# Substitutions in a minibinder against a bacterial gamma-butyrobetaine hydroxylase-like domain

The target was a bacterial gamma-butyrobetaine hydroxylase-like N-terminal domain-containing protein.

Target sequence: MYPKEIELLSDKVVQIIWDDGHESIYFADHLRIHCPCASCEKIRNEGEDSWAYKTFVAQAKEVTFKSWQLIGRYAIMFTFSDGHNLGMFQFDELRKLCQCDICRNDIVRIQGPLR

Starting minibinder: GLYEEVARAVEEVMENGGDDKEAVLLAIRIFRKYRRELKEQGLSDREIRRMLAATIIIIIKLFEEDKRRRNQ

Predicted starting complex, target first:
Amino acid sequence: MYPKEIELLSDKVVQIIWDDGHESIYFADHLRIHCPCASCEKIRNEGEDSWAYKTFVAQAKEVTFKSWQLIGRYAIMFTFSDGHNLGMFQFDELRKLCQCDICRNDIVRIQGPLR
Amino acid sequence: GLYEEVARAVEEVMENGGDDKEAVLLAIRIFRKYRRELKEQGLSDREIRRMLAATIIIIIKLFEEDKRRRNQ
């Protein structure tokens, strides 16, 4: 899958329209918490009960997007307001992180009447 | 219409203790609902997206102002 359009709707919200037509929404703190770089992965691996993880999440709440750039044909690098830009979000990883109303609720709404 | 429905959704989220993310997602859903009508009125996809972006900025600011009032 490949992004047809990428747009910052605000400094806290990015929209990606994929080549299959899906319209993904991402919030800056969510992507910052899920940054795939080694240092961010190390913090997440300490567990949600750790002080390091709790501090990481609290700091991410204030983070906004500064910019984005495509990396090759397979990833997007985001630059965040805290200066962090060390992780490359592969397209498949981004699609799994989608926060749109459908994806956010798809487990709860599997049996729901959408139409 | 569109902005009346967005305003009601935002107010409901605020009254129920929801956050700005929930309100933003509802606004996006409401804009998607009205997309066809807006295009029939002559608006381009780009113009609709700019309307949505402006609406999102307002929503975030309203929730920030509400948080400050509660903390005073």
């Amino acid at each position: 899958m490949y992004p047809k359009e990428i747009e910052l709707l605000s400094d806290k919200v990015v929209q990606i329209i994929w080549d299959d037509g899906h319209e993904s929404i991402y919030f800056a703190d969510h992507l910052r918490i899920h940054c795939p770089c080694a240092s961010c992965e190390k913090i997440r691996n300490e567990g949600e009960d750790s002080w390091a993880y709790k501090t990481f999440v609290a700091q991410a709440k204030e983070v906004t997007f500064k910019s984005w750039q495509l990396i090759g044909r397979y990833a997007i690098m985001f630059t965040f307001s805290d200066g962090h830009n060390l992780g490359m979000f592969q397209f498949d990883e981004l699609r799994k992180l989608c926060q749109c109303d459908i994806c956010r609720n798809d487990i709860v709404r599997i049996q729901g009447p959408l139409r | 219409g569109l902005y009346e429905e967005v305003a009601r959704a935002v107010e409901e989220v605020m009254e129920n203790g929801g956050d700005d993310k929930e309100a933003v997602l509802l606004a996006i859903r409401i804009f998607r609902k009205y997309r066809r009508e807006l295009k029939e009125q002559g608006l381009s996809d780009r113009e609709i997206r700019r309307m949505l972006a402006a609406t999102i900025i307002i929503i975030i600011k309203l929730f920030e102002e509400d948080k400050r009032r509660r903390n005073q």

All structures and outcomes below are model predictions, and none has been checked by experiment.

## 1. Ile60→Val

Ile60→Val, in helix 3 of the binder, was predicted to be damaging relative to the starting design. Both isoleucine and valine packed against Lys12 in a target loop, and the variant added a salt bridge from binder Asp20 to that lysine. The contacts alone did not explain the loss, although valine, one carbon smaller, may have covered the hydrocarbon part of the lysine less well. The starting design remained the running best.

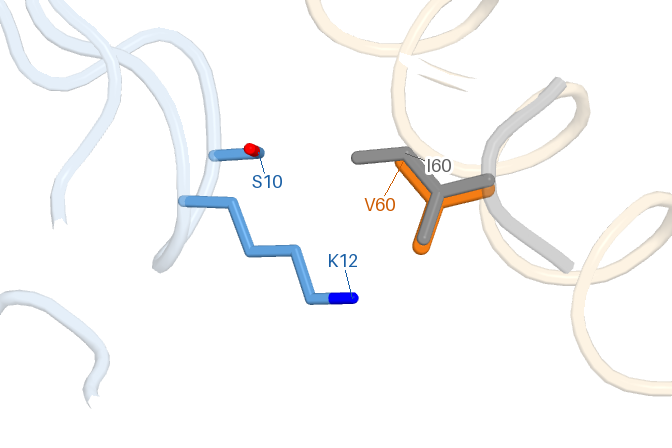
Ile60→Val beside target Ser10 and Lys12, with the old side chain in gray, the new one in orange and target residues in blue. Each close-up shows one of several predicted models, with close polar atoms joined by dashes; the discussion ignores those that don't recur across predictions.

## 2. Val24→Ala, Ile57→Leu and Ile60→Val

With Val24→Ala, Ile57→Leu and Ile60→Val combined, predicted binding was much weaker, and the binder could not be placed reliably on the target. In the running best, Val24 in helix 2 lay against target Phe27, Ile57 in helix 3 grazed target Leu9 and Ser10, and Ile60 met target Lys12. Trimming hydrophobic side chains on both helices may have left too little packing surface. The loss exceeded that of Ile60→Val alone, but the roles of the other two substitutions could not be separated. None was kept.

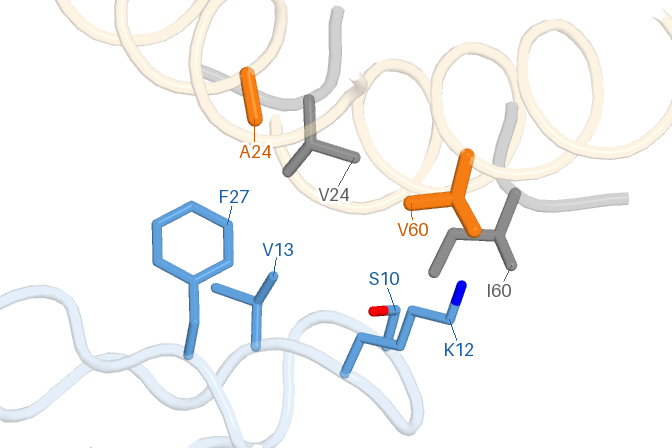
Ile60→Val and Val24→Ala with target Ser10, Lys12, Val13 and Phe27.

## 3. Glu4→Met

Glu4→Met was predicted to be tolerated, performing about as well as the running best. Neither side chain at this helix 1 position made lasting contact with the target, which probably explains why exchanging a charged residue for a nonpolar one mattered so little. The substitution was not adopted.

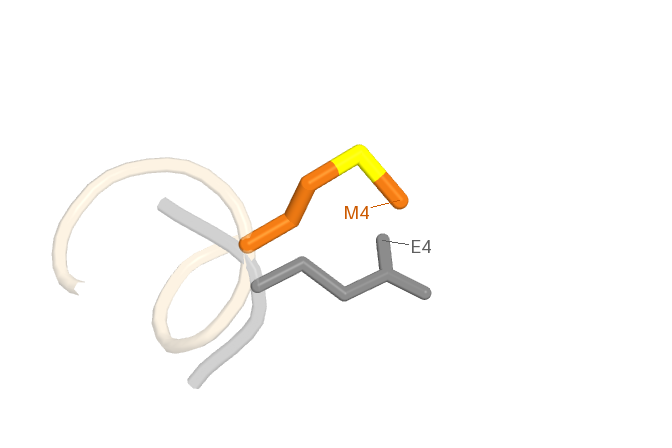
Glu4→Met, with no target residue near enough to be drawn.

## 4. Ile56→Val

Predicted binding was essentially unchanged by Ile56→Val in helix 3. Valine preserved the packing against Leu9 on a target strand, and the neighboring binder residue Ile57 now rested on target Ser10. Either branched hydrophobic side chain appeared sufficient to cover the leucine. The running best kept Ile56.

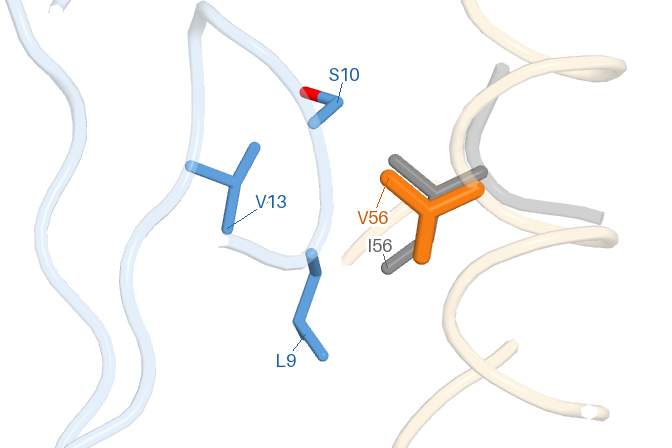
Ile56→Val near target Leu9, Ser10 and Val13.

## 5. Leu25→Lys

Leu25→Lys was predicted to be severely damaging, and no dependable bound arrangement emerged. From helix 2, the leucine had packed against target Phe27, Cys100 and Arg104, spanning a strand and a loop. Lysine would bring a positive charge into this partly hydrophobic site, close to an arginine. The cost of burying that charge, together with repulsion, was a plausible cause, and the variant was rejected.

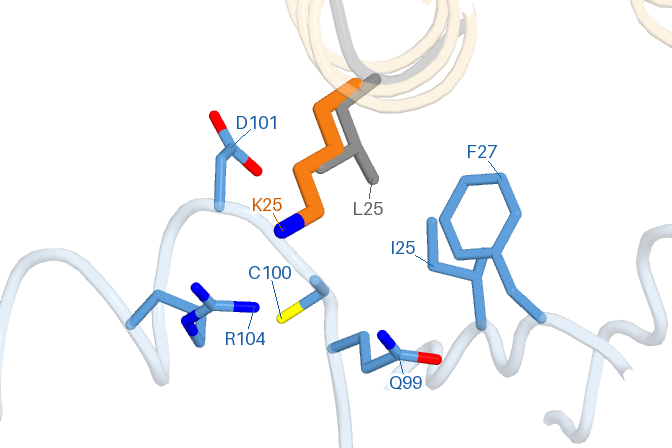
Leu25→Lys among target Ile25, Phe27, Gln99, Cys100, Asp101 and Arg104.

## 6. Val24→Thr, Arg50→Gln and Leu52→Lys

The variant carrying Val24→Thr, Arg50→Gln and Leu52→Lys had far weaker predicted binding and no well-defined position on the target. Beforehand, Val24 had contacted target Phe27, while in helix 3 Leu52 had only brushed target Leu9 and Arg50 had no persistent partner. Threonine resembles valine in shape but presents a hydroxyl, and lysine adds a charge, so both could have been poor neighbors for these nonpolar target residues. No single substitution could be blamed, and all were discarded.

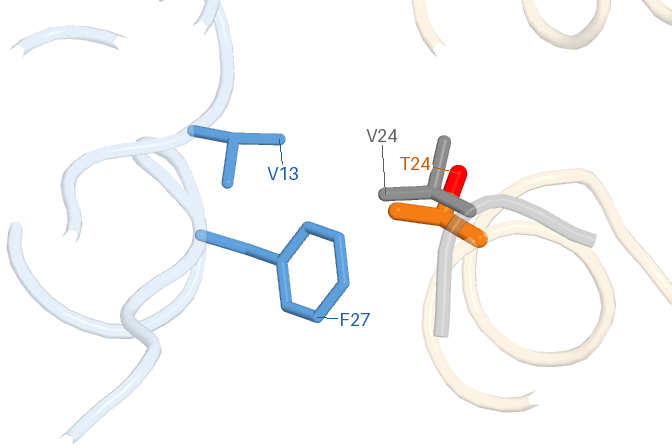
Val24→Thr next to target Val13 and Phe27.

## 7. Arg49→Thr

Arg49→Thr in helix 3 weakened predicted binding. The arginine had formed salt bridges with Glu5 and Glu7 on a target strand, whereas threonine merely packed against Glu7. This acidic patch seemed to favor a long, positively charged side chain that could reach and neutralize its carboxylates. Arg49 was retained.

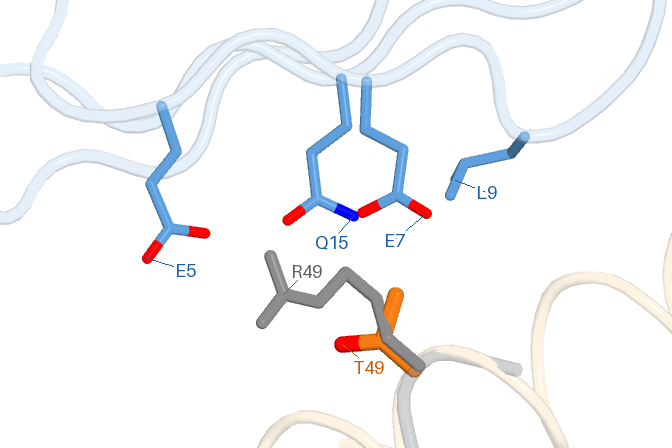
Arg49→Thr facing target Glu5, Glu7, Leu9 and Gln15.

## 8. Glu4→Met, Asp20→Tyr and Glu22→Asp

Together, Glu4→Met, Asp20→Tyr and Glu22→Asp were predicted to be highly advantageous. In helix 2, Asp20 had made only marginal contact with target Lys12, but tyrosine packed against both Lys12 and Phe27. An aromatic ring is well suited to lying against a lysine chain and another ring. Nearby, Glu22 had scarcely reached target Arg104, whereas the shorter aspartate formed a salt bridge with it.

Met4 stayed clear of the target and had been neutral alone, so the gain probably came from helix 2, although this variant did not separate Tyr20 from Asp22. All three substitutions were carried forward in the new running best.

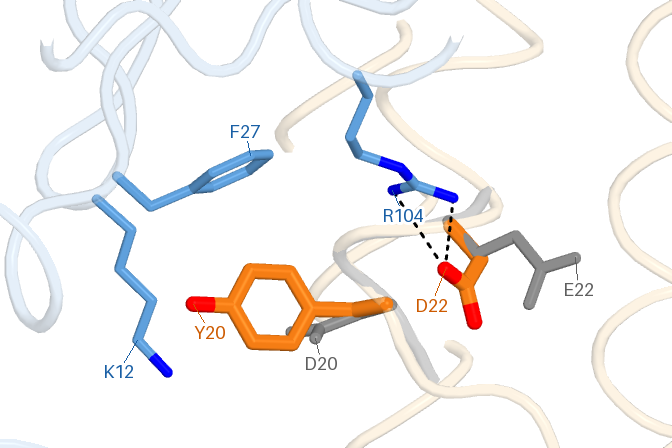
Asp20→Tyr and Glu22→Asp with target Lys12, Phe27 and Arg104.

## 9. Leu25→Phe

Predicted binding became much weaker with Leu25→Phe. In the running best, the leucine nestled among target Ile25, Phe27, Cys100 and Arg104. Phenylalanine kept Phe27 and Arg104 and reached Gln99, but lost Ile25 and Cys100.

The disturbance extended across the interface. Salt bridges from binder Arg29 to target Asp101 and from binder Arg49 to target Glu7 disappeared, as did the packing of binder Ile60 on target Lys12. Binder Ile28, Arg32 and Arg49 picked up contacts with target Asp101, Ile102 and Ile17, respectively. The larger, rigid ring may have shifted the whole binder. Taken with the lysine variant, this suggested that the site required both nonpolar character and a leucine-like shape. Leu25 stayed.

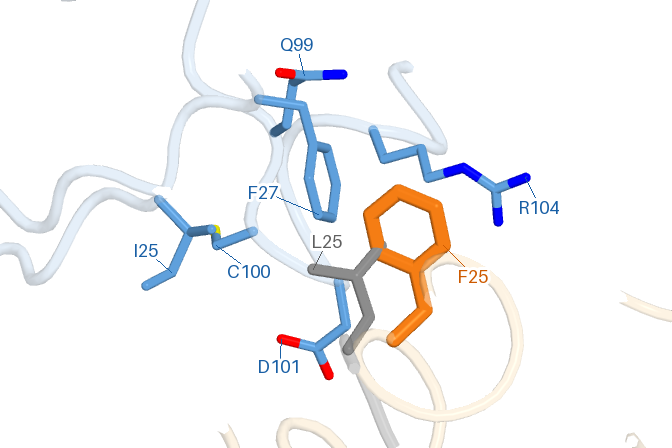
Leu25→Phe surrounded by target Ile25, Phe27, Gln99, Cys100, Asp101 and Arg104.

## 10. Ile56→Val

Ile56→Val, now made in the running best from variant 8, was again predicted to be tolerated, with no clear change. Isoleucine had contacted target Leu9, and valine contacted both Leu9 and Val13, while binder Ile57 once more settled against target Ser10. These additions brought no evident benefit, perhaps because they only offset the smaller side chain. The substitution was not carried forward.

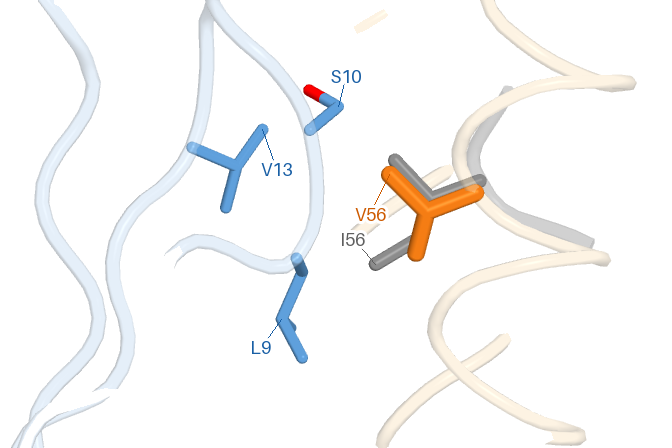
Ile56→Val alongside target Leu9, Ser10 and Val13.

## 11. Lys21→Leu, Arg35→Glu and Arg49→Asn

The combination of Lys21→Leu, Arg35→Glu and Arg49→Asn was predicted to be strongly damaging, leaving the binding geometry uncertain. Each original residue had paired with acidic target residues: Lys21 with Asp29, Arg35 with Glu23, and Arg49 with Glu5 and Glu7. Lys21 had also packed against target Phe27. The substitutions removed all of these positive charges, and Glu35 would face a like charge. Lost charge complementarity was the likely explanation, though the share of each position was unresolved. The running best was unchanged.

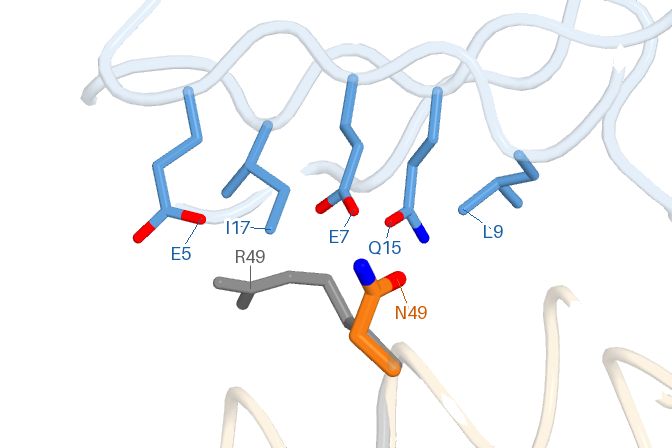
Arg49→Asn, with the variant superimposed on the earlier design's pose, near target Glu5, Glu7, Leu9, Gln15 and Ile17.

## 12. Ile28→Val

Ile28→Val in helix 2 gave stronger predicted binding. Like isoleucine, valine packed against target Ile25. The new contacts appeared in helix 3, where binder Arg49 met target Leu9 and binder Ile56 met target Val13. A smaller hydrophobic residue may have allowed the binder to seat more closely on the target strands without giving up the local contact. This variant became the running best.

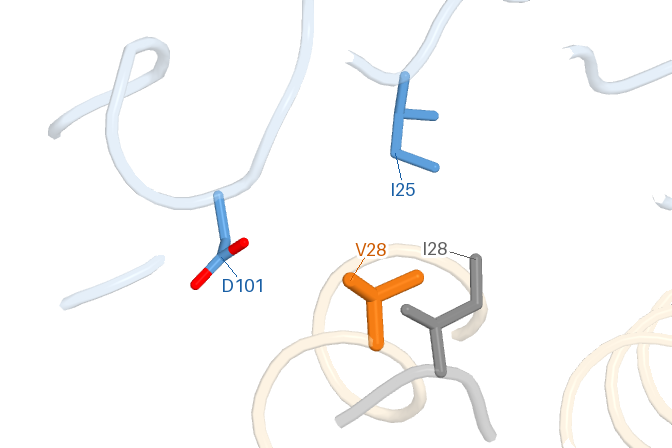
Ile28→Val close to target Ile25 and Asp101.

## 13. Arg32→His

Arg32→His in helix 2 was predicted to be damaging. Arginine had formed a salt bridge with Asp101 in a target loop, whereas histidine only skimmed target Glu23. Binder Arg49 also lost its packing against target Leu9. Histidine is shorter and mostly uncharged at neutral pH, so it was probably unable to replace the ion pair. The substitution was dropped.

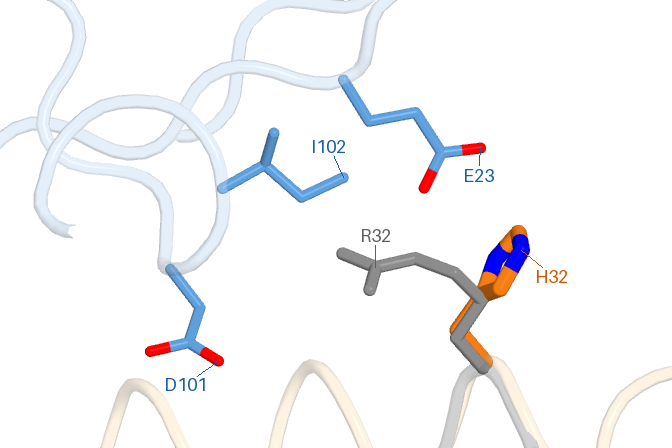
Arg32→His with target Glu23, Asp101 and Ile102.

## 14. Gln41→Asn

Gln41→Asn left predicted binding about the same. Neither amide side chain at this helix 2 position engaged the target consistently. Elsewhere, binder Lys21 came near the like-charged target Lys61, and binder Arg29 stopped packing against target Asp101, but these shifts had no evident net effect. The running best kept Gln41.

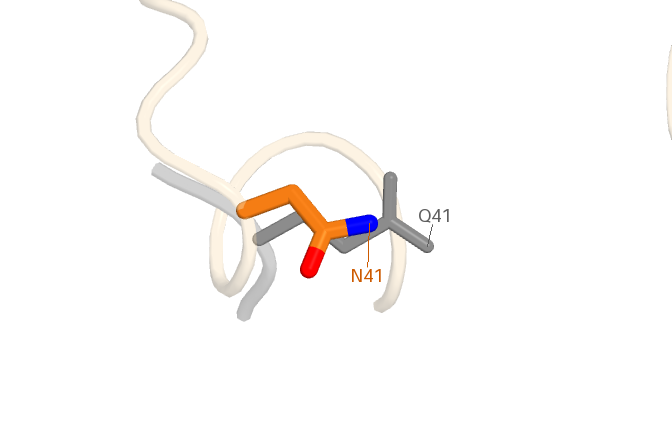
Gln41→Asn, which lies too far from the target for any of its residues to be shown.

## 15. Glu12→Arg, Asp22→Glu and Leu26→Asn

Glu12→Arg, Asp22→Glu and Leu26→Asn were predicted to be tolerated as a group, with little overall change. Glu12 in helix 1 had rested on target Ile110, and Leu26 in helix 2 on target Ile107 and Ile110, but neither replacement maintained contact. Restoring Glu22 reduced the salt bridge with target Arg104 to a glancing touch.

These contacts therefore appeared dispensable, unless the substitutions compensated for one another. The result also pointed to Tyr20, more than Asp22, as the source of the gain in variant 8, though it did not isolate either. The variant was not adopted.

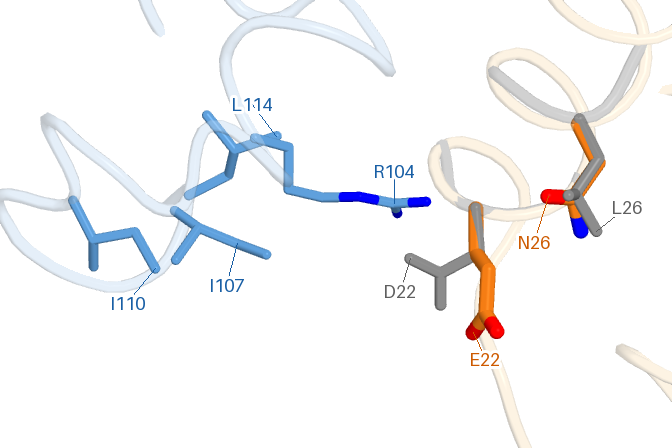
Asp22→Glu and Leu26→Asn near target Arg104, Ile107, Ile110 and Leu114.

## 16. Arg49→Met, Ile57→Thr and Ile60→Val

Predicted binding was weaker with Arg49→Met, Ile57→Thr and Ile60→Val, all in helix 3. Methionine reproduced the arginine's packing against target Glu7 and Leu9 but could not form its salt bridge with Glu7. Thr57, like Ile57, lay at the margin of target Leu9 and Ser10, and Val60 still contacted target Lys12. Binder Val24 gained a contact with target Val13. Both the missing charge and the shorter residue at position 60 could have contributed, in line with variants 7 and 1. The substitutions were not kept.

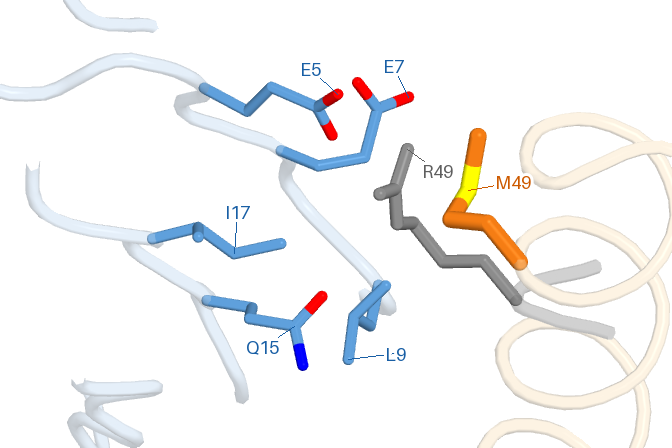
Arg49→Met beside target Glu5, Glu7, Leu9, Gln15 and Ile17.

## Final design

The best design overall was variant 12, which differed from the start by Glu4→Met, Asp20→Tyr, Glu22→Asp and Ile28→Val. Its predicted binding was much stronger than that of the starting design, and its interface was modelled with confidence.

Final sequence: GLYMEVARAVEEVMENGGDYKDAVLLAVRIFRKYRRELKEQGLSDREIRRMLAATIIIIIKLFEEDKRRRNQ

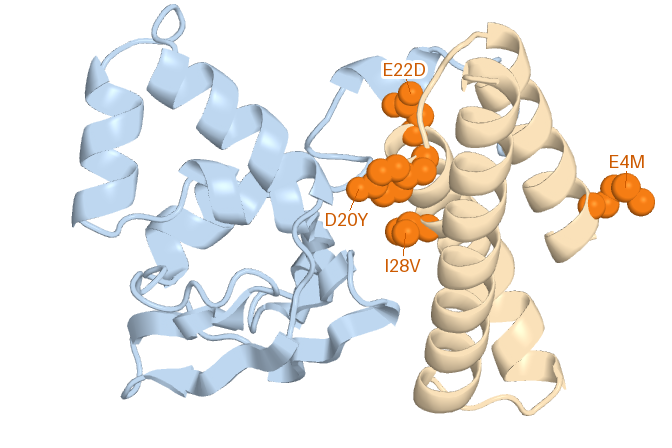
The final complex, with the target in pale blue, the binder in pale orange and side chains that differ from the start as orange spheres.

## What the predictions favored

The predictions favored closely fitted hydrophobic packing from binder helices 2 and 3. In helix 2, this meant leucine at position 25, between target Ile25, Phe27 and Cys100, and valine over isoleucine at position 28. An aromatic residue at position 20, against target Lys12 and Phe27, was the likeliest source of the largest gain. Valine at position 24 also appeared worth keeping, although it was only replaced in combinations. In helix 3, isoleucine was preferred to valine at position 60, while either served at position 56 over target Leu9.

Around this core, the target's acidic residues called for long, positively charged partners. The clearest cases were binder Arg32 with target Asp101 and binder Arg49 with target Glu7. The pairings of binder Lys21 with target Asp29 and binder Arg35 with target Glu23 were supported only by a combined variant. Binder positions 4 and 41 tolerated the substitutions tried, as did 12, 22 and 26 as a group. The predictions argued against placing a charge or a bulky ring at position 25, shortening position 60, or removing the positive charges that faced the target's carboxylates.